# Fitting a minibinder to a putative molybdenum-pterin-binding protein

A tyrosine on one of the target's helices marks this site, forming an aromatic patch with a phenylalanine and a second tyrosine. The target is a conjectural molybdenum-pterin-binding protein from Thermoproteaceae, possibly just one domain of it.

Target sequence: MVVRVKTRVWVDKDGQEIIGPGIYNILKALEETGSIASAARKLGYSYKFIWTYIKKLEDVLGVPLVESRRGGKERGVSELTEVGKLLLSYYENMNKEVEQVVRAWEGKFTELLSHLDQYVSKPSREEEEIPYYEEE

Starting binder, 83 residues: MDAEEAADALRLYANNGNLAGRIFEDALESVGAEEIRRQIAALKAEVRERFERGEMSAETRDEQLAHLDQLERDIREYERRNQ

Co-folded model of the target and the binder:
């Protein structure tokens, strides 16, 4: 028997997502590859989409998340700002804590589900059986 | 945004269940609801085909289809607000 508790966790600011699984994957790919172009290829999106998505997120936050690494470099060479790295770190740490709770509750549900047989009873046959009736 | 960017936004939503900011509204305003509906239908077909080929679990298929269904509802809500 395999019991799994499923979750999806993201952070909203005023009803707008600022980090969740999709944004996390984009920023993580950027951190790992060092360029928006490489991150886009790794994730299967166009460069223009990733660039636009990051820019809209920066507008929501009011601070930059990416910056050019070297003078003279063309598009696609970018590095996460300190805020970009903090978003990744906070989301990772939050998910570690959520995962601990998820594991504990999978254990609790496993325990419950392993003992359901004690709550199974044979169907009552009183509807199908006529009880004896004694007068005295 | 152009049609390719819109398709990427929809794919990201299908995979993850959310989009940052106003990206979905921007897609609707830029390429139109008819194009977005066509792209959603194409993504649903792609999800079903990948499941049939064994490239995703039934759970992932169901999640991605549910996300795409939500986008269709969001289009209808957007249209009501702008009528």
């Amino acid at each position: 028997m395999v019991v799994r508790v499923k979750t999806r966790v993201w952070v909203d600011k005023d009803g707008q997502e600022i980090i969740g699984p999709g944004i996390y994957n984009i920023l993580k790919a950027l951190e790992e590859t060092g360029s928006i172009a490489s991150a886009a290829r790794k994730l299967g999106y166009s460069y223009k989409f990733i660039w636009t998505y990051i820019k809209k997120l920066e507008d929501v936050l009011g601070v930059p998340l990416v910056e050019s690494r070297r003078g003279g470099k063309e598009r696609g060479v970018s590095e996460l700002t300190e805020v970009g790295k903090l978003l990744l770190s906070y989301y990772e740490n939050m998910n570690k804590e959520v995962e601990q709770v998820v594991r504990a509750w999978e254990g609790k549900f496993t325990e419950l589900l392993s003992h359901l047989d004690q709550y199974v009873s044979k169907p009552s046959r009183e509807e199908e059986e006529i009880p004896y009736y004694e007068e005295e | 945004m152009d049609a390719e960017e819109a398709a990427d936004a929809l794919r990201l939503y299908a995979n993850n269940g959310n989009l940052a900011g106003r990206i979905f509204e921007d897609a609707l305003e830029s390429v139109g609801a008819e194009e977005i509906r066509r792209q959603i239908a194409a993504l649903k077909a792609e999800v079903r085909e990948r499941f049939e080929r064994g490239e995703m679990s039934a759970e992932t298929r169901d999640e991605q289809l549910a996300h795409l269904d939500q986008l269709e509802r969001d289009i209808r809500e957007y249209e009501r607000r702008n009528q």

Every structure and binding verdict here is computed, not measured.

At the start, the binder's first helix lies across target Y45, F49 and Y53. The following loop reaches target E17 and Y53, and the second helix meets Y53 and K56. Each round mutates the working design, meaning the best design so far.

## Round 1: Position 15

Would mutating N to T at position 15 be expected to weaken binding?

Prediction: Yes, the variant binds less well.

In the first helix, binder N15 only grazes target Y45. Threonine instead brushes target P21, G22 and N25, while binder N16 loses its packing against P21. A branched side chain may crowd its neighbour without making a firm contact of its own. The starting design stays.

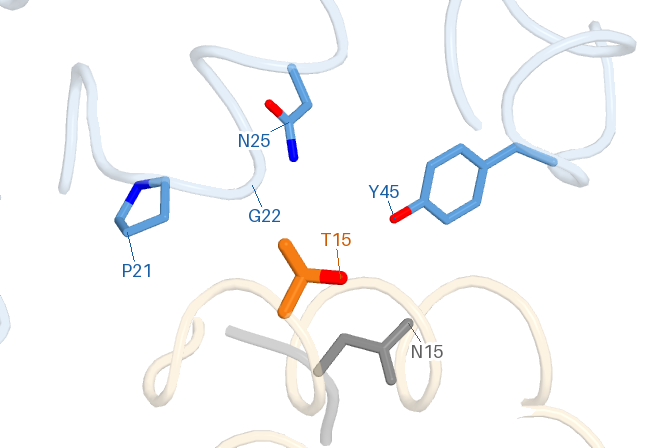
N to T at position 15, with the old side chain gray, the new one orange, and target P21, G22, N25 and Y45 blue. Dashes in these pictures mark polar contacts in a single prediction; some don't hold up in repeat predictions, and the text doesn't count them.

## Round 2: Position 16

What would you expect N to F at position 16 to do to binding, if anything?

Prediction: It probably strengthens binding.

Binder N16, at the end of the first helix, rests against target P21 and G22. Phenylalanine keeps both contacts and extends to N25. Proline and glycine offer a shallow surface that a flat ring plausibly covers better than a small amide does. F16 joins the working design.

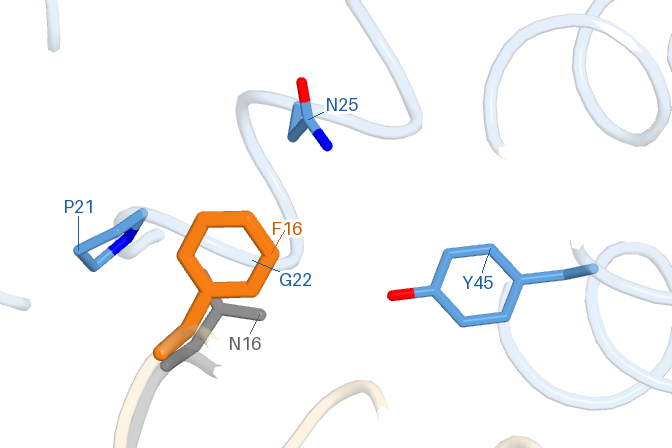
N to F at position 16, with target P21, G22, N25 and Y45.

## Round 3: Position 5

How would you characterise the effect of E to D at position 5?

Prediction: Unfavourable, as binding suffers.

Early in the first helix, binder E5 lies against target K48 and F49, forms a salt bridge with K48 and hydrogen-bonds to T52. Aspartate retains only the K48 contacts. It has the same charge but is one carbon shorter, which suggests that reach matters here. E5 stays.

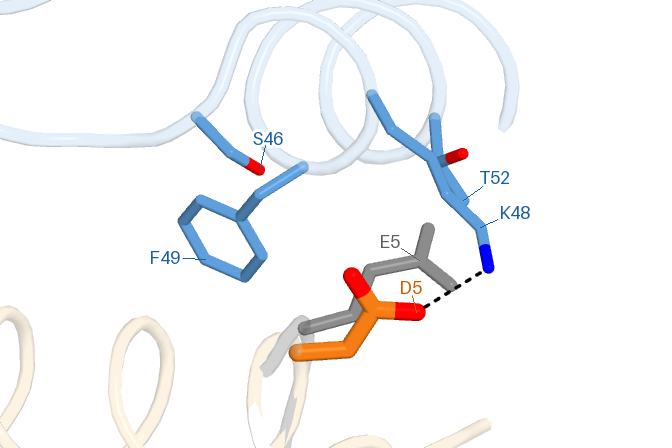
E to D at position 5, with target S46, K48, F49 and T52.

## Round 4: Position 5

With E to Y at position 5, does predicted binding drop?

Prediction: Yes, it drops.

Tyrosine reaches target F49 and T52, but gives up the K48 contacts and the hydrogen bond to T52. Aspartate offers charge without length, and tyrosine length without charge. Glutamate apparently suits this spot by supplying both, and it is retained.

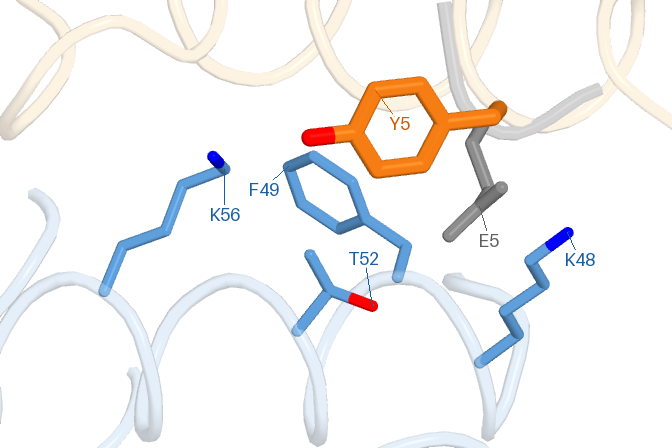
E to Y at position 5, with target K48, F49, T52 and K56.

## Round 5: Position 17

Would G to Q at position 17 give a weaker predicted binder than the working design?

Prediction: Yes, a much weaker one.

Binder G17, in the loop after the first helix, makes only faint contact with target R8. Glutamine hydrogen-bonds to R8, while binder H67 loses its own bond to that arginine. This exchange hardly explains so large a loss. Glycine may permit a backbone turn that other residues find strained. G17 stays.

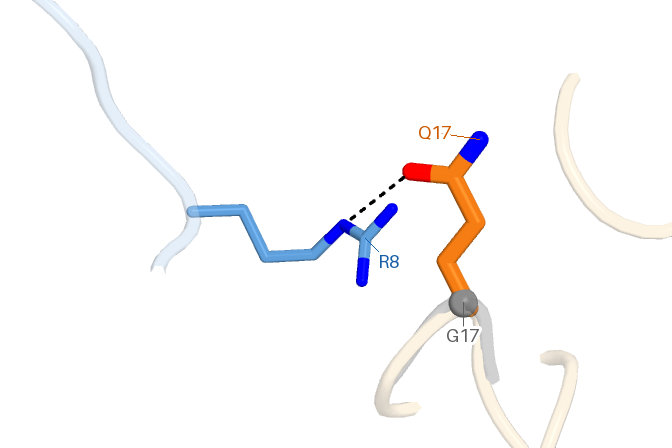
G to Q at position 17, with target R8.

## Round 6: Positions 12 and 15

What would you expect from L to Q at position 12 together with N to R at position 15?

Prediction: The pair probably strengthens binding.

In the first helix, binder L12 sits among target I26, Y45, F49 and Y53. Glutamine keeps all but Y53 and adds hydrogen bonds to Y45 and the G22 backbone. Binder N15 hydrogen-bonds to target Y45 in the working design, and arginine does likewise. The bond from binder H67 to target R8 disappears.

Tyrosine hydroxyls and exposed backbone may make this patch welcoming to an amide, though neither mutation can be credited alone. Both are carried forward.

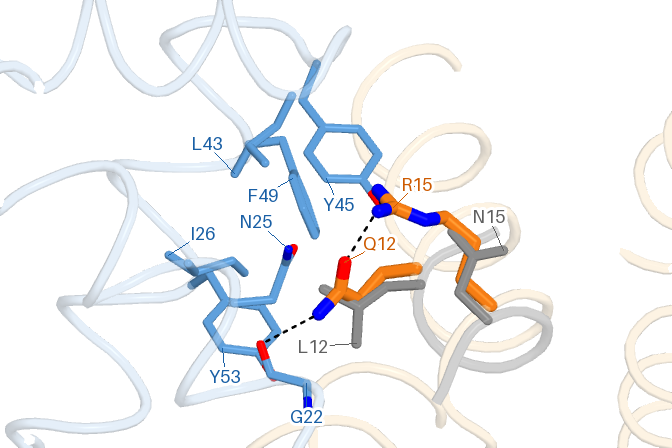
L to Q at position 12 and N to R at position 15, with target G22, I26, Y45, F49 and Y53.

## Round 7: Positions 15 and 16

How would you characterise the combined effect of R to E at position 15 and F to N at position 16?

Prediction: Strongly unfavourable for binding.

In the working design, binder R15 hydrogen-bonds to target Y45, and binder F16 covers target P21, G22 and N25. The variant cannot be placed reliably on the target, so its contacts are unknown. It undoes the gain of round 2 and reverses a charge next door, but the two effects cannot be separated. Neither mutation is kept.

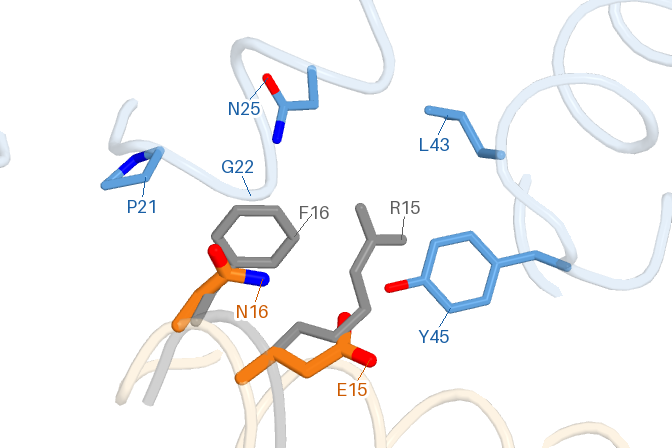
R to E at position 15 and F to N at position 16, with target P21, G22, N25, L43 and Y45.

## Round 8: Position 18

How do you judge N to Y at position 18: does modelled binding fall?

Prediction: Yes, it falls steeply.

Binder N18, in the loop, touches and hydrogen-bonds to target E17. Tyrosine preserves this, leans on target G22 and bonds to the backbone of G22 and I23. Meanwhile, binder Q12 trades target I26 for Y53. The added contacts do not explain the loss, although fitting a large ring here may strain the loop. N18 stays.

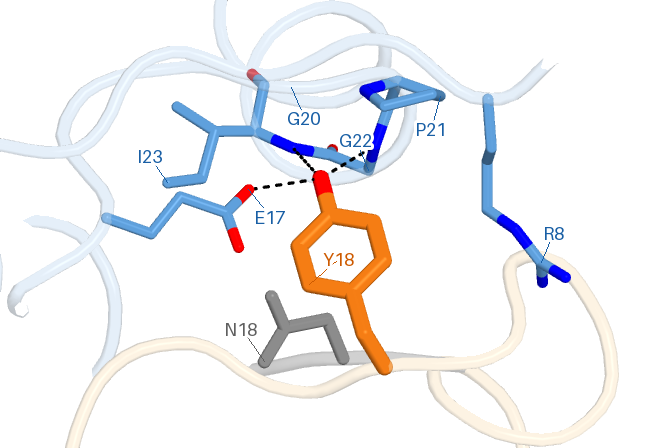
N to Y at position 18, with target E17, G20, P21, G22 and I23.

## Round 9: Position 22

Would the variant with R to Y at position 22 be expected to bind less well than the working design?

Prediction: No, it binds better.

Binder R22, in the second helix, has no lasting contact with the target. Tyrosine settles against target Q16, E17, Y53, K56 and V60 and hydrogen-bonds to the E17 backbone. A neutral ring probably suits this partly nonpolar surface better than a positive charge beside a lysine does.

Elsewhere, binder E5 picks up packing against target F49. Binder Q12 now rests on target G22 and bonds to Y53, giving up its I26 contact and its bonds to G22 and Y45. Y22 joins the working design.

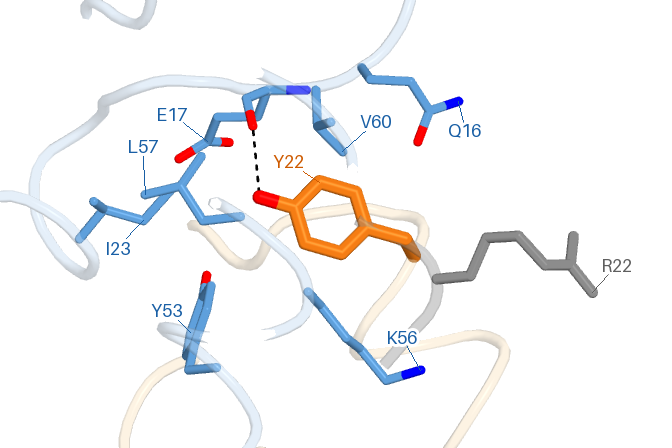
R to Y at position 22, with target Q16, E17, Y53, K56 and V60.

## Round 10: Position 18

What, if anything, would you expect N to F at position 18 to do to binding?

Prediction: It probably weakens binding.

Binder N18 now hydrogen-bonds to target E17 and touches P21. Phenylalanine instead lies against target W10 and E17, without the bond. Target Y53 also loses its contact with binder L19 and its bond to the backbone of binder A20. As in round 8, a ring seems to unsettle the loop. The mutation is set aside.

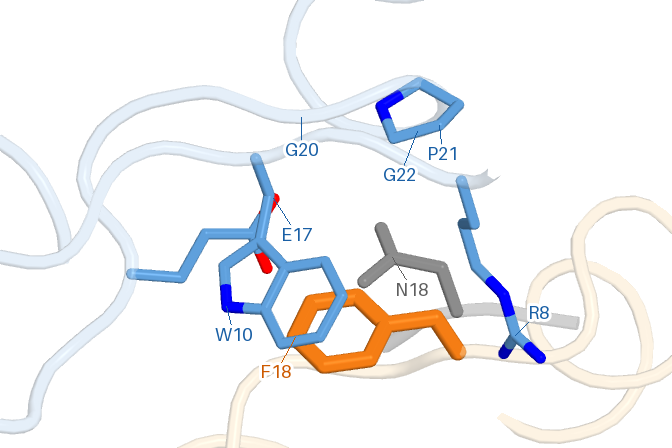
N to F at position 18, with target W10, E17 and P21.

## Round 11: Position 2

How would you describe the effect of D to L at position 2?

Prediction: Unfavourable, with weaker binding.

Near the binder's N-terminus, D2 forms a salt bridge with target K48. Leucine finds no stable partner on the target. Binder H67 regains its bond to target R8, but that apparently does not make up for the missing charge pair. D2 stays.

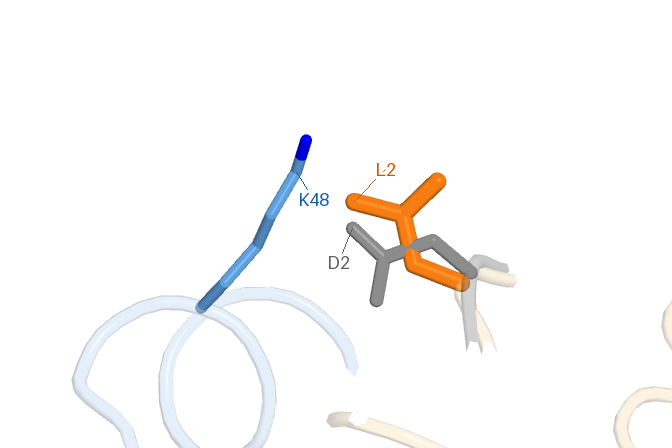
D to L at position 2, with target K48.

## Round 12: Positions 4 and 12

With E to D at position 4 and Q to Y at position 12, does predicted binding drop?

Prediction: Yes, it drops sharply.

Binder E4, in the first helix, rests on target S46, a contact the shorter aspartate loses. At position 12, tyrosine keeps glutamine's contacts with target G22, Y45 and Y53, adds I26 and F49, and bonds to the backbone of G22 and I23. Binder A20 gains a backbone bond to target E17, and binder Y22 reaches target L57.

However, binder R15 loses its hydrogen bonds to target Y45 and the L43 backbone, and binder E5 leaves target F49. The ring may gain contacts at its neighbours' expense, but either mutation could contribute. Both are discarded.

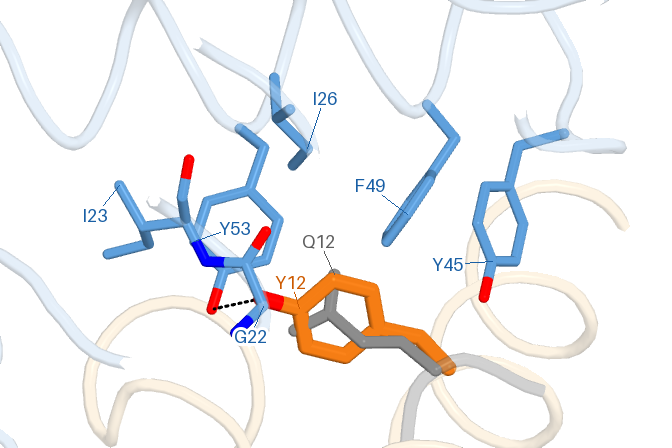
Q to Y at position 12, with target G22, I23, I26, Y45, F49 and Y53.

## Round 13: Positions 5 and 15

Would E to N at position 5 plus R to A at position 15 be expected to reduce binding?

Prediction: Yes, the variant binds less well.

Asparagine at position 5 still touches target K48 and bonds to its backbone, but loses glutamate's contacts with F49 and T52. Alanine at position 15 gives up arginine's hold on target L43 and Y45. The bond from binder H67 to target R8 returns. Both replacements seem too short, though their shares of the loss are unknown. E5 and R15 remain.

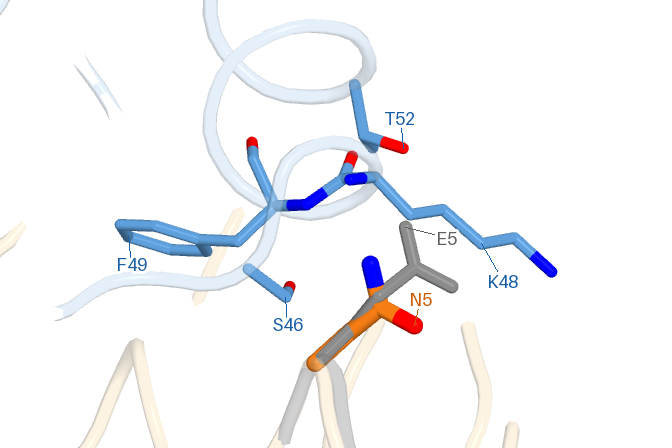
E to N at position 5, with target S46, K48, F49 and T52.

## Round 14: Position 18

What would you expect N to D at position 18 to do to binding?

Prediction: Probably nothing of note.

Aspartate loses the hydrogen bond to target E17 and puts a negative charge close to that glutamate, while binder A20 also slips off E17. In return, aspartate keeps target P21, adds G20 and bonds to the G22 backbone, and binder H67 bonds to target R8. Gains and losses plausibly cancel, and the loop seems to tolerate a small polar residue better than a ring. The working design keeps N18.

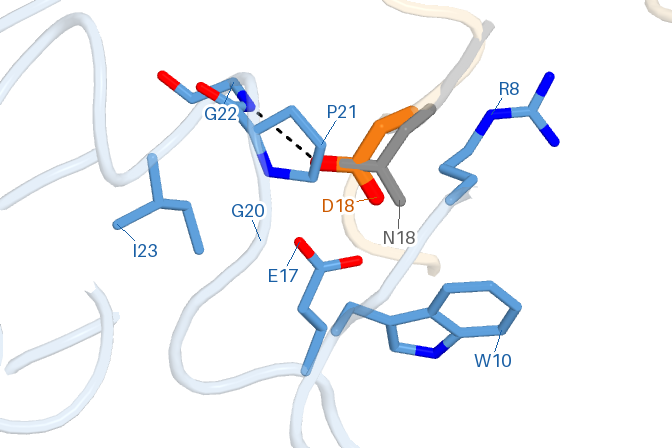
N to D at position 18, with target E17, G20, P21 and G22.

## Round 15: Position 20

How would you characterise the effect of A to K at position 20?

Prediction: Unfavourable, as binding suffers greatly.

In the loop, binder A20 nestles against target E17 and Y53, with its backbone hydrogen-bonded to Y53. Lysine only skims target Q16, E17 and Y53. Binder Q12 swaps its bond to Y53 for bonds to target G22 and Y45, binder Y22 leaves Y53, and binder N18 leaves target P21. The long side chain probably cannot fit where the methyl group sits. A20 stays.

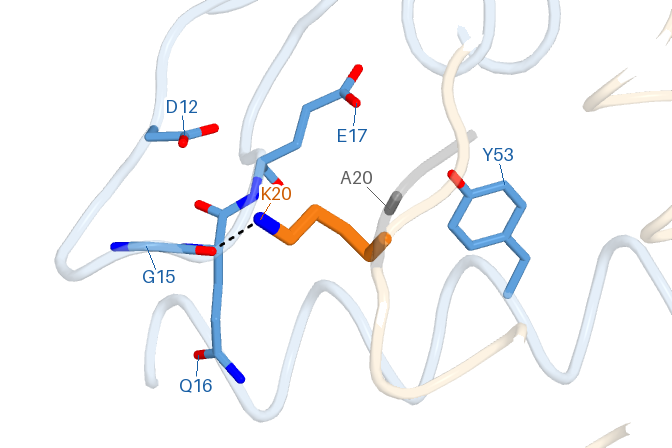
A to K at position 20, with target Q16, E17 and Y53.

## Round 16: Positions 8 and 16

How do you judge D to Y at position 8 with F to I at position 16: does modelled binding fall?

Prediction: Yes, by a large margin.

Binder D8, in the first helix, lies against target Y45 and F49 and hydrogen-bonds to the side chain and backbone of S46. Tyrosine touches the same residues but makes neither bond. Isoleucine at position 16 keeps target P21 and loses G22 and N25.

Binder E4 also leaves target S46, binder R15 loses its bond to target Y45, and binder Y22 leaves target Y53, although binder H67 bonds to target R8 again. Either mutation could drive the loss, and neither is kept.

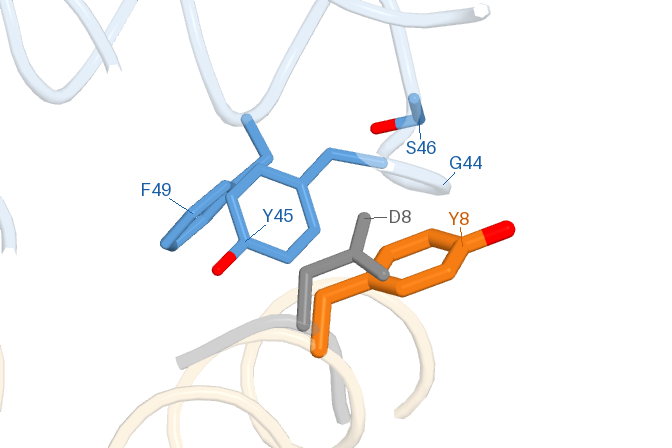
D to Y at position 8, with target G44, Y45, S46 and F49.

## The final design

The best design is the one from round 9. It carries L to Q at position 12, N to R at position 15, N to F at position 16 and R to Y at position 22. It is predicted to bind far better than the start, and its interface is modelled with confidence.

Final sequence: MDAEEAADALRQYARFGNLAGYIFEDALESVGAEEIRRQIAALKAEVRERFERGEMSAETRDEQLAHLDQLERDIREYERRNQ

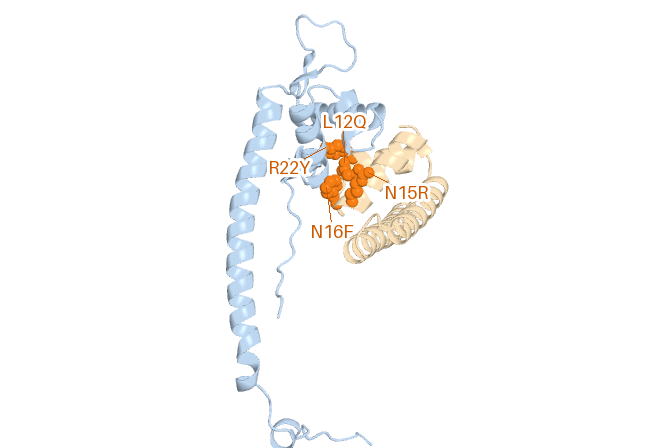
The whole final complex, with the target pale blue, the binder pale orange and the side chains that differ from the start as orange spheres.

## What this target wants

Along the target's S46 to T52 stretch, the predictions favour acidic binder residues: D2 to pair with K48, and E5 to reach from K48 to F49 and T52. Binder D8 hydrogen-bonds to target S46, though its only replacement comes in a paired mutation.

Around target Y45 and Y53, they favour the flexible polar pair of binder Q12 and R15. Aromatic rings help at binder position 16, covering target P21, G22 and N25, and at position 22, spanning target E17 to V60. The binder loop between these rings fares best with small residues: glycine at 17, asparagine or aspartate at 18, and alanine at 20.

The predictions disfavour bulk at those loop positions, removing the charge at 2 or 5, and shortening the side chain at 5. Extra contacts alone are a poor guide, so check what a larger side chain costs its neighbours.